Biochemist: The target is N-acetylglucosaminylphosphatidylinositol deacetylase from Cryptosporidium: MRLLDQYTSFCLIIAHPDDETLFFGPLINHFSNQSNISLYLLCLSNGNYYNKGYIRENELLNACRIIGIQQANIYILNNENLQDNPYIYWPSDVIIKEVYSFINKHHIECIITFDCYGISYHLNHISIYNAIKIIKEDKSLLESSNLKIILTLNTCNVFIKYLGIYSLFWLLIKRR

The starting antibody Fv is: VH: QVQLQESGAEVMKPGASVKISCKATGYNVADYFMEWMKQRPGGGLEYIGEIYAKYGSIYYNEKFKGKATFTADTSSNTAYMQLSSLTSEDSAVYYCARRKKPRFYWGQGTTLTVSS VL: DIELTQSPATLSVTPGDSVSLSCRASQSVRDNLHWYQQKSHEPPRLLIKYASTLQSGIPSRFSGSGSGTDFTLSINSVETEDFGMYFCGQTFSPTFTFGGGTKLEIK

A model of the two together, with the target as the first chain:
Amino acid sequence: MRLLDQYTSFCLIIAHPDDETLFFGPLINHFSNQSNISLYLLCLSNGNYYNKGYIRENELLNACRIIGIQQANIYILNNENLQDNPYIYWPSDVIIKEVYSFINKHHIECIITFDCYGISYHLNHISIYNAIKIIKEDKSLLESSNLKIILTLNTCNVFIKYLGIYSLFWLLIKRR
Amino acid sequence: QVQLQESGAEVMKPGASVKISCKATGYNVADYFMEWMKQRPGGGLEYIGEIYAKYGSIYYNEKFKGKATFTADTSSNTAYMQLSSLTSEDSAVYYCARRKKPRFYWGQGTTLTVSS
Amino acid sequence: DIELTQSPATLSVTPGDSVSLSCRASQSVRDNLHWYQQKSHEPPRLLIKYASTLQSGIPSRFSGSGSGTDFTLSINSVETEDFGMYFCGQTFSPTFTFGGGTKLEIK
């Protein structure tokens, strides 16, 4: 908790509708109790693998309203190169382009997303981690943004209910 | 050692298009943001937009969408800005700059004159 | 777009005077406000970054203050080399914007 006290703008990056409640629910609930925090949700696909994307978009909006993410802070993309498919990797350059544009537009200080195992080794989740790792290592991208810290969900600890909320995350980067 | 060499001054007629070049030496143009700026005589700077060629990331100031188009050629280490449908309002000095925000490393400027 | 309004437009002073230049943003830019000096026929030169941080190589007589929407550049004991144009610029939004400038001239 004290690590994040100095930051006011956060972005949760997920691959598909439902990822936010299945894997990030405790985190979202924590931030909904802090009035000084802007929490954004960037969902890189509408979850259209079974041709149900429009339903899943509405379900995401409703779930976020209940847990306290403002609808104005929820963004769901429908990029032809980032389509929901558990059997493919997403191109890193496309993810980097979308994420960088978003974090710059909304002055994001902290990114929260998946680790290198992507929860159940879901290739779309792993693709997000790979792209965020590239951003972490690109000095020009980092210097061009307000990004200060990157947290990744610890896949090994995500289902252990006896740990505190921040024991679920790996610190990927902290910048002054 | 880092240098940006812009193309020379241009005199154009209304309705034409022009392509301003910005050749980088001392670094790889793909590895840094390239900014484009406009400055009218006696006026302040206007930000046109930027390109990060490494990932194909391009941003245009809304005022210049449809007016300006950015490209880069990594084999010649040169960035380009094309201005279309020229009017007298486009007469200005145009700068390219390598960004190390908030500092900029500027080219020498390209003077564009559009006259009927 | 975030509009930056500088005042005064012109400031006539004698070397040795201390001066303050104002920049007001139309909406908050947090600390993402920077001060630049531009001399005739030259590109701008960064003086103060992030409202109050002095850029390397800039004399300590320059200082910056403010946050959010109201910012000040101060020059303590103006020297003859300080005359020229001063611009504020913001990099908070993806569309960078600059103020119209304050001309610092000899009285």
């Amino acid at each position: 908790m004290r690590l994040l006290d100095q930051y006011t703008s956060f972005c949760l990056i997920i691959a598909h509708p439902d990822d936010e409640t299945l894997f990030f629910g405790p985190l979202i609930n924590h931030f909904s109790n802090q009035s000084n925090i802007s929490l954004y949700l960037l969902c890189l696909s509408n979850g259209n693998y079974y041709n149900k994307g429009y339903i899943r978009e509405n379900e995401l909006l409703n779930a976020c309203r209940i847990i306290g993410i403002q609808q104005a802070n929820i963004y769901i993309l429908n990029n032809e190169n980032l389509q929901d498919n558990p059997y493919i990797y997403w191109p890193s350059d496309v993810i980097i382009k979308e994420v960088y544009s978003f974090i710059n537009k909304h002055h994001i200080e902290c990114i929260i997303t998946f680790d290198c195992y992507g929860i159940s080794y879901h290739l779309n989740h792993i693709s997000i981690y790979n792209a965020i790792k590239i951003i972490k290592e690109d000095k020009s991208l980092l210097e061009s943004s307000n990004l200060k810290i990157i947290l990744t969900l610890n896949t090994c600890n995500v289902f252990i209910k006896y740990l505190g909320i921040y024991s679920l995350f790996w610190l990927l980067i902290k910048r002054r | 050692q880092v240098q940006l060499q812009e193309s020379g001054a241009e005199v154009m007629k209304p309705g034409a298009s022009v392509k301003i070049s910005c050749k980088a030496t001392g670094y790889n143009v793909a590895d840094y943001f390239m900014e484009w700026m406009k400055q009218r005589p006696g006026g302040g700077l206007e930000y046109i937009g930027e390109i990060y060629a490494k990932y194909g990331s391009i941003y245009y100031n809304e005022k210049f969408k449809g007016k300006a188009t950015f490209t880069a050629d990594t084999s010649s280490n040169t960035a380009y800005m094309q201005l279309s449908s020229l009017t007298s309002e486009d007469s200005a000095v145009y700068y390219c700059a390598r960004r190390k925000k908030p500092r900029f490393y500027w080219g020498q400027g390209t003077t564009l004159t559009v006259s009927s | 777009d975030i509009e930056l309004t500088q005042s005064p437009a012109t400031l006539s002073v004698t070397p040795g005077d201390s001066v303050s230049l104002s920049c007001r943003a139309s909406q908050s830019v947090r600390d993402n406000l920077h001060w630049y000096q531009q001399k005739s026929h030259e590109p701008p030169r960064l003086l103060i970054k992030y409202a109050s941080t002095l850029q390397s190589g800039i004399p300590s007589r320059f200082s910056g203050s403010g946050s959010g929407t109201d910012f000040t550049l101060s020059i303590n004991s103006v020297e003859t080399e300080d005359f020229g144009m001063y611009f504020c610029g913001q990099t908070f939004s993806p569309t960078f914007t600059f103020g119209g400038g304050t001309k610092l001239e000899i009285k």

Structural biologist: Every structure and binding effect we discuss is computed, and none is measured.

Biochemist: With the antibody chains marked H: and L: and each numbered sequentially, what do H:Phe33Gly, H:Tyr52Leu and L:Phe92Leu do together?

Structural biologist: H:Phe33 rests against target Tyr100, Leu141 and Ser144. H:Tyr52 hydrogen-bonds to Asp138 and lies against Ser140 and Leu141, while L:Phe92 meets His107 through packing and a backbone hydrogen bond. The mutant is a poorer predicted binder than the start, which remains the incumbent. It has no reliable pose. Losing aromatic surface probably hurts, but no single substitution can be blamed.

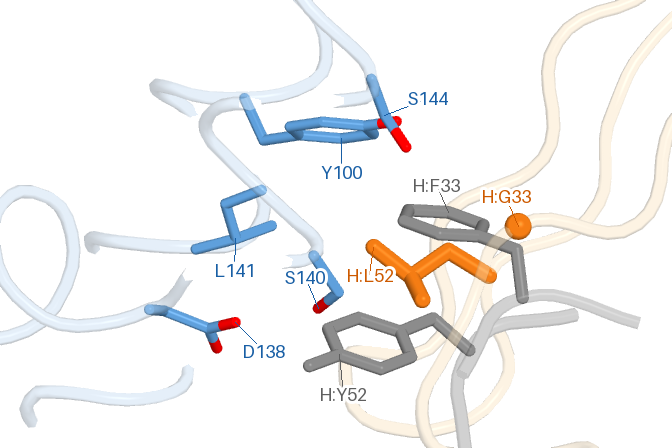
H:Tyr52Leu and H:Phe33Gly by target Tyr100, Asp138 and Leu141, with old side chains gray, new ones orange and target residues blue. Only one of the repeated predictions is pictured each time, with dashes for its possible hydrogen bonds; the text follows the consensus of the predictions, so the two can differ.

Biochemist: What about L:Phe92Trp?

Structural biologist: This replaces the ring lying on target His107. Computed binding goes up, and the mutant becomes the incumbent. Tryptophan keeps both the packing and the backbone hydrogen bond. Its broader ring may cover the histidine better, though the unchanged contacts don't explain the gain.

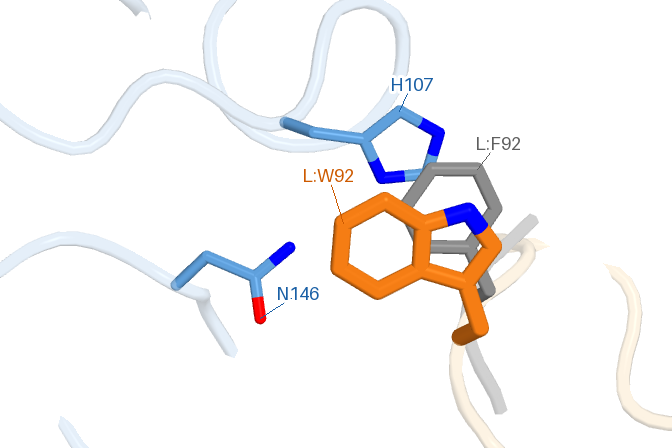
L:Phe92Trp beside target His107 and Asn146.

Biochemist: And H:Phe33His with H:Glu50Ile?

Structural biologist: In the incumbent, H:Phe33 sits among target Tyr100, Ser140, Leu141 and Ser144, and H:Glu50 grazes Tyr100. The pair comes out far behind in the prediction and cannot be placed with confidence. A more polar ring may suit that partly hydrophobic patch badly, but removing the glutamate could also matter.

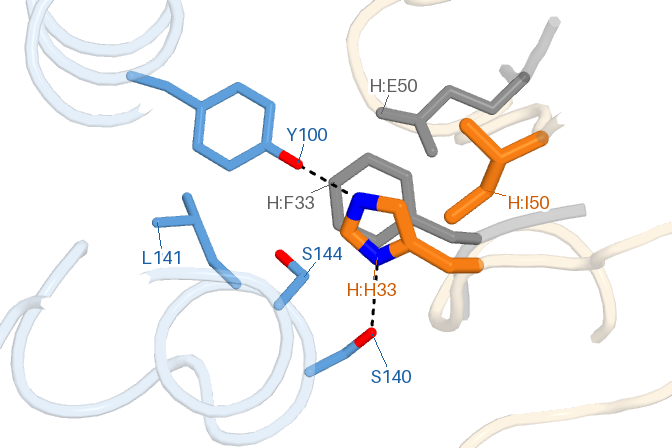
H:Phe33His and H:Glu50Ile near target Tyr100, Ser140, Leu141 and Ser144.

Biochemist: How does L:Pro94Gln fare?

Structural biologist: The proline, in CDR-L3, leans on target Asn104. Predicted binding is about the same, so the incumbent stays. Glutamine also rests on Asn104, and L:Trp92 picks up contact with Asn146. Apparently the rigid proline ring is dispensable here.

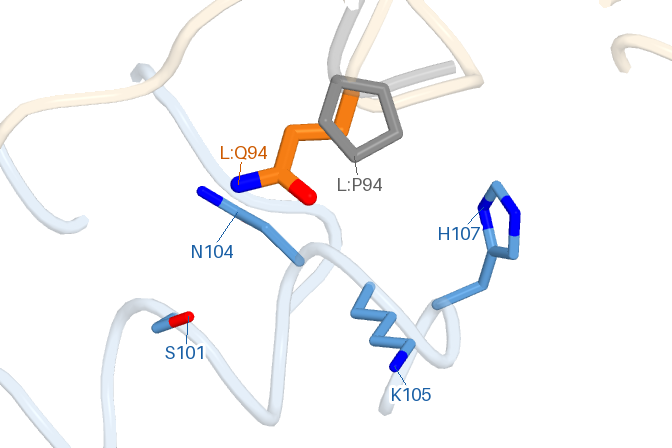
L:Pro94Gln with target Ser101, Asn104, Lys105 and His107.

Biochemist: What happens with H:Lys100Gly and L:Trp92Phe?

Structural biologist: H:Lys100 only brushes target Glu143, while L:Trp92 holds His107. Computed binding goes down sharply, leaving no trustworthy pose. Restoring phenylalanine undoes the earlier gain, and glycine may additionally loosen CDR-H3.

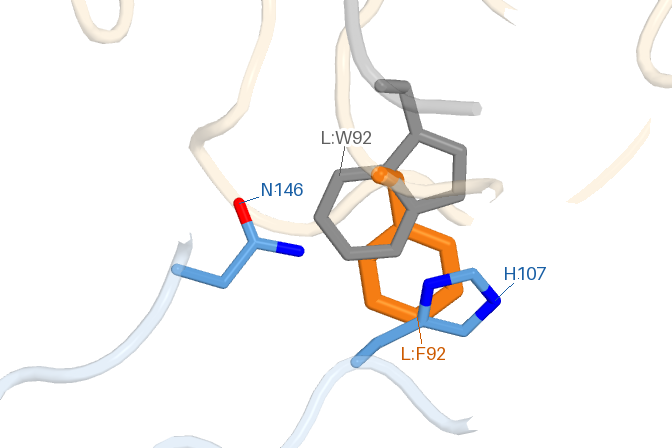
L:Trp92Phe beside target His107 and Asn146.

Biochemist: Suppose L:Trp92Phe comes with H:Ser57Asp instead?

Structural biologist: Alongside the tryptophan on His107, this changes a CDR-H2 serine just within reach of target Lys97 and Tyr100. It is a much poorer predicted binder, and its placement is uncertain. Aspartate might seem a natural partner for Lys97, but nothing shows a salt bridge forming, and I can't separate its effect from the loss of tryptophan.

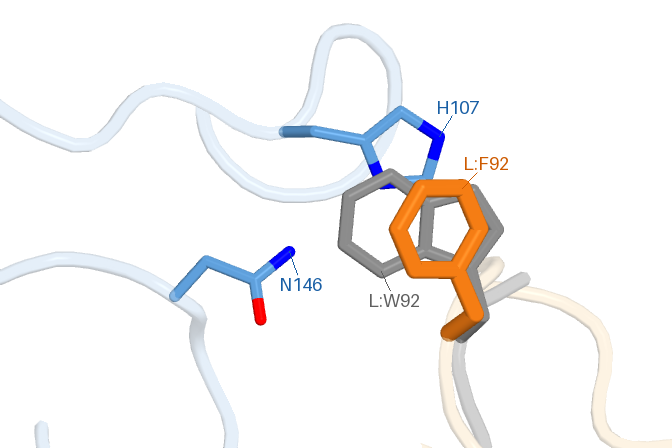
L:Trp92Phe near target His107 and Asn146, with the mutant laid onto the incumbent's pose.

Biochemist: What does H:Tyr52Asn do alone?

Structural biologist: That CDR-H2 tyrosine hydrogen-bonds to target Asp138 and fits against it, Ser140 and Leu141. The mutant falls far behind in the prediction, with no dependable binding arrangement. Asparagine can form hydrogen bonds, but is probably too short to replace either the reach or the packing.

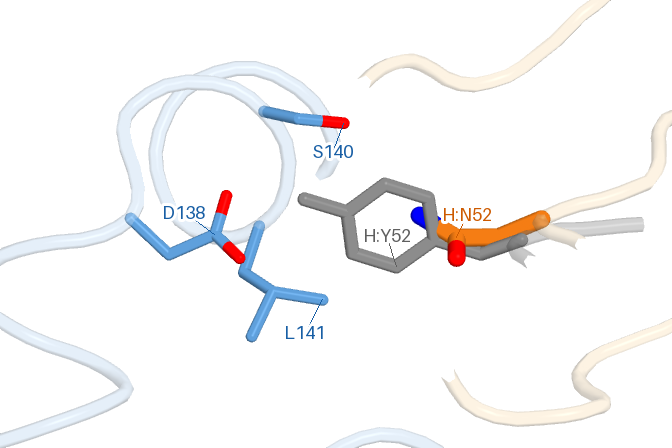
H:Tyr52Asn with target Asp138, Ser140 and Leu141.

Biochemist: And H:Tyr52Phe together with L:Ser93Arg?

Structural biologist: The tyrosine bonds to Asp138 as before, and L:Ser93 skims target His107. Computed binding drops steeply, and the pose is unresolved. Phenylalanine keeps the ring without the hydroxyl, which suggests the hydrogen bond matters, although a bulky arginine beside L:Trp92 could also be responsible.

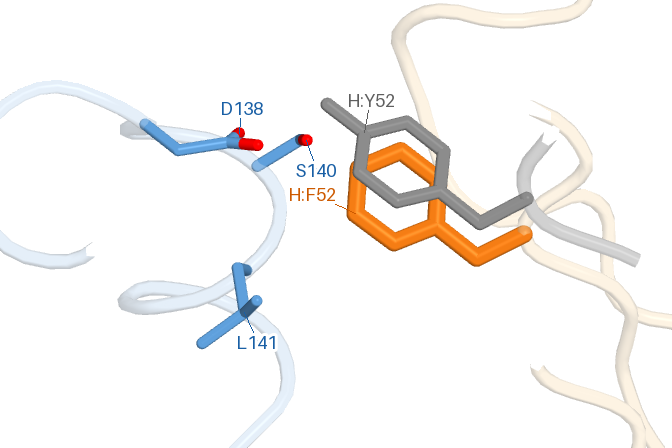
H:Tyr52Phe with target Asp138, Ser140 and Leu141.

Biochemist: How about H:Tyr52Thr?

Structural biologist: Again the starting point is the tyrosine spanning target Asp138, Ser140 and Leu141. The result is a far poorer predicted binder that cannot be positioned reliably. Threonine offers a hydroxyl, but close to the backbone. All the substitutions here fit the idea that the site needs a ring with a hydroxyl at its tip.

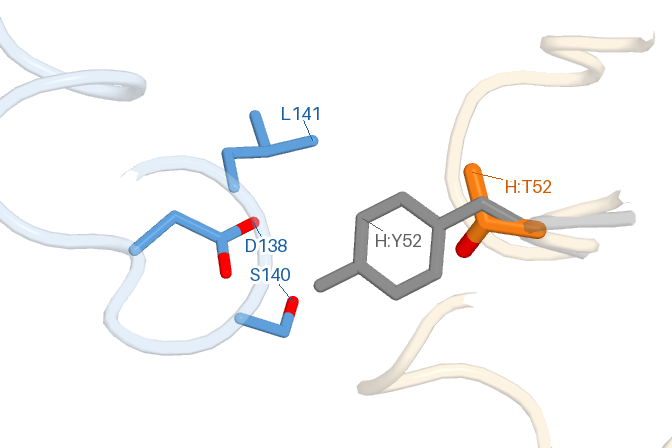
H:Tyr52Thr with target Asp138, Ser140 and Leu141.

Biochemist: What comes of H:Arg99Trp plus L:Pro94Leu?

Structural biologist: H:Arg99, in CDR-H3, hydrogen-bonds to target Ser144, and L:Pro94 touches Asn104. This mutant comes out far behind in the prediction, without a credible pose. A rigid, uncharged tryptophan may fit badly where a flexible cation sits, but leucine's share is unknown.

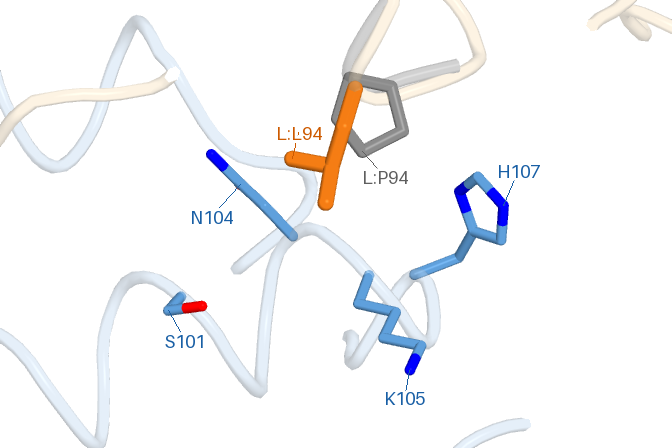
L:Pro94Leu near target Asn104 and Lys105, with the mutant laid onto the incumbent's pose.

Biochemist: What about H:Arg99Lys with L:Arg30Lys?

Structural biologist: H:Arg99 has that bond to Ser144, while L:Arg30, in CDR-L1, hardly reaches target Thr8. The pair is a better predicted binder, so both lysines join L:Trp92 in the incumbent. H:Lys99 lies against Ser144, and L:Lys30 forms a hydrogen bond to Thr8 and a salt bridge with Glu109. L:Trp92 also gains contact with Asn146, and L:Pro94 with Lys105. The new polar links could explain the gain, though neither substitution is tested alone.

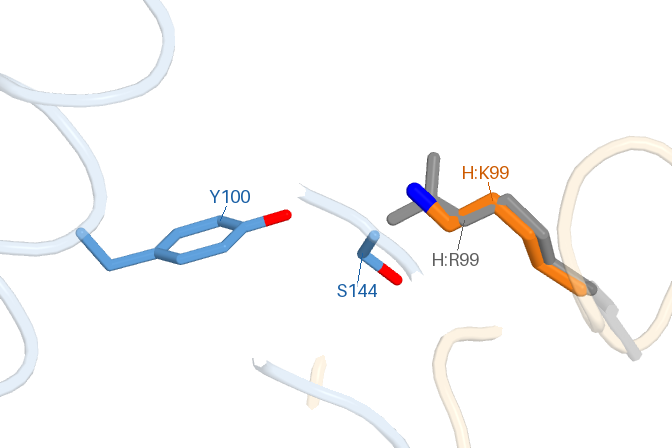
H:Arg99Lys beside target Tyr100 and Ser144.

Biochemist: How do H:Tyr55Met, H:Lys100Asn and L:Pro94Gln fare together?

Structural biologist: H:Tyr55 contacts target Asp93, Ile96, Ile134 and Leu141 and hydrogen-bonds to Asp138. H:Lys100 grazes Glu143, and L:Pro94 rests on Asn104 and Lys105. The mutant comes out ahead in the prediction, and all three substitutions carry forward.

Methionine keeps only the Leu141 contact, asparagine still just brushes Glu143, and glutamine keeps Asn104. Elsewhere, H:Phe33 settles against Ser140 and L:Lys30 against Thr8, while H:Lys101 shifts its hydrogen bond from the backbone of Ser144 to that of Glu143. The substituted positions lose contacts overall, so they don't explain the gain directly; the interface may seat itself differently.

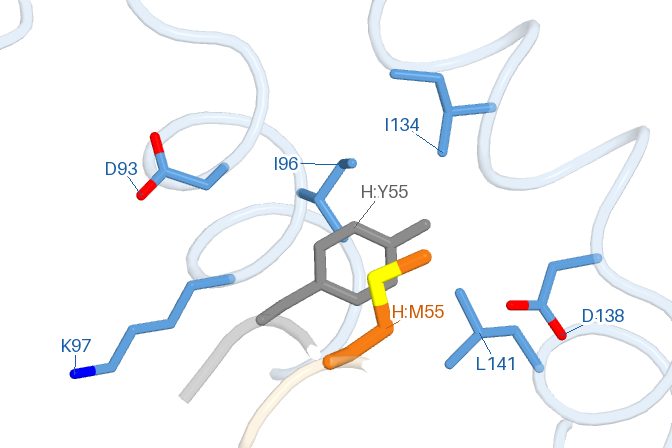
H:Tyr55Met among target Asp93, Ile96, Ile134, Asp138 and Leu141.

Biochemist: What does H:Lys99Gly do?

Structural biologist: In this incumbent, the lysine both lies against target Ser144 and hydrogen-bonds to it. Computed binding goes down a long way, and no convincing pose emerges. Removing the side chain probably costs that grip and may make the loop too flexible.

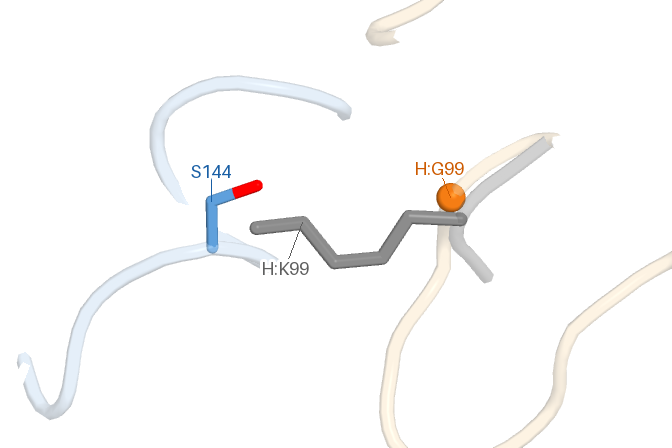
H:Lys99Gly by target Ser144, with the mutant laid onto the incumbent's pose.

Biochemist: And H:Met55Trp, H:Lys99Ser and L:Lys30Asn?

Structural biologist: H:Met55 touches target Leu141, H:Lys99 holds Ser144, and L:Lys30 engages Thr8 and Glu109. This is a much poorer predicted binder, so the incumbent stands. Its contacts can't be trusted, but both lysines give way to short, neutral residues, which rules out the salt bridge from L:Lys30, and tryptophan may crowd its site. Any of these could contribute.

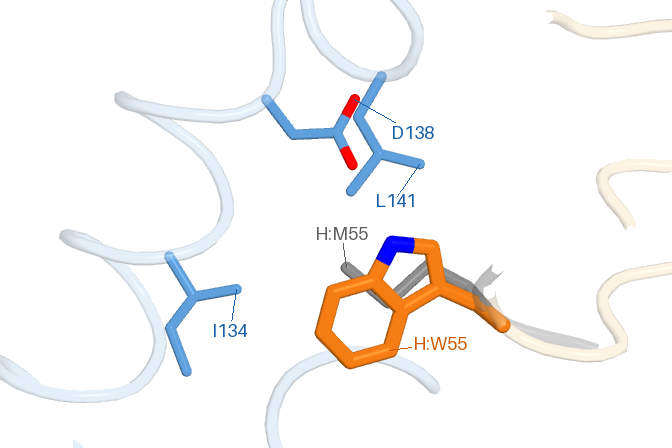
H:Met55Trp near target Ile134, Asp138 and Leu141, with the mutant laid onto the incumbent's pose.

Biochemist: Which design is best overall?

Structural biologist: The one carrying H:Tyr55Met, H:Arg99Lys, H:Lys100Asn, L:Arg30Lys, L:Phe92Trp and L:Pro94Gln. It is a far better predicted binder than the start, with a confidently modelled interface. Its sequence is: VH: QVQLQESGAEVMKPGASVKISCKATGYNVADYFMEWMKQRPGGGLEYIGEIYAKMGSIYYNEKFKGKATFTADTSSNTAYMQLSSLTSEDSAVYYCARKNKPRFYWGQGTTLTVSS VL: DIELTQSPATLSVTPGDSVSLSCRASQSVKDNLHWYQQKSHEPPRLLIKYASTLQSGIPSRFSGSGSGTDFTLSINSVETEDFGMYFCGQTWSQTFTFGGGTKLEIK

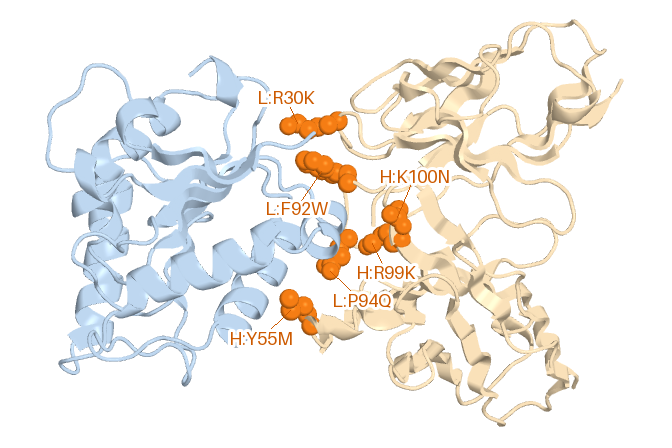
The whole final complex, with the target pale blue, the binder pale orange and side chains that differ from the start as orange spheres.

Biochemist: So what does this target want from a binder?

Structural biologist: The predictions favor aromatic packing around target Leu141, from H:Phe33 and especially H:Tyr52, which also bonds to Asp138. They favor the broad ring of L:Trp92 on His107 and the long, flexible, positive H:Lys99 at Ser144. Complementary charges surround these: H:Lys54 pairs with Asp138, L:Lys30 with Glu109 and L:Asp31 with Arg176, although none of those pairings is tested alone. H:Asp31 adds a backbone hydrogen bond to Ser140, and H:Lys101 bonds to the backbone of Glu143 and Ser145.

There is room for change at some positions, where H:Met55, H:Asn100 and L:Gln94 are accommodated. The predictions argue most clearly against shortening H:Tyr52 or stripping H:Lys99 of its side chain and, on the weaker evidence of combined substitutions, against making H:Phe33 small or polar.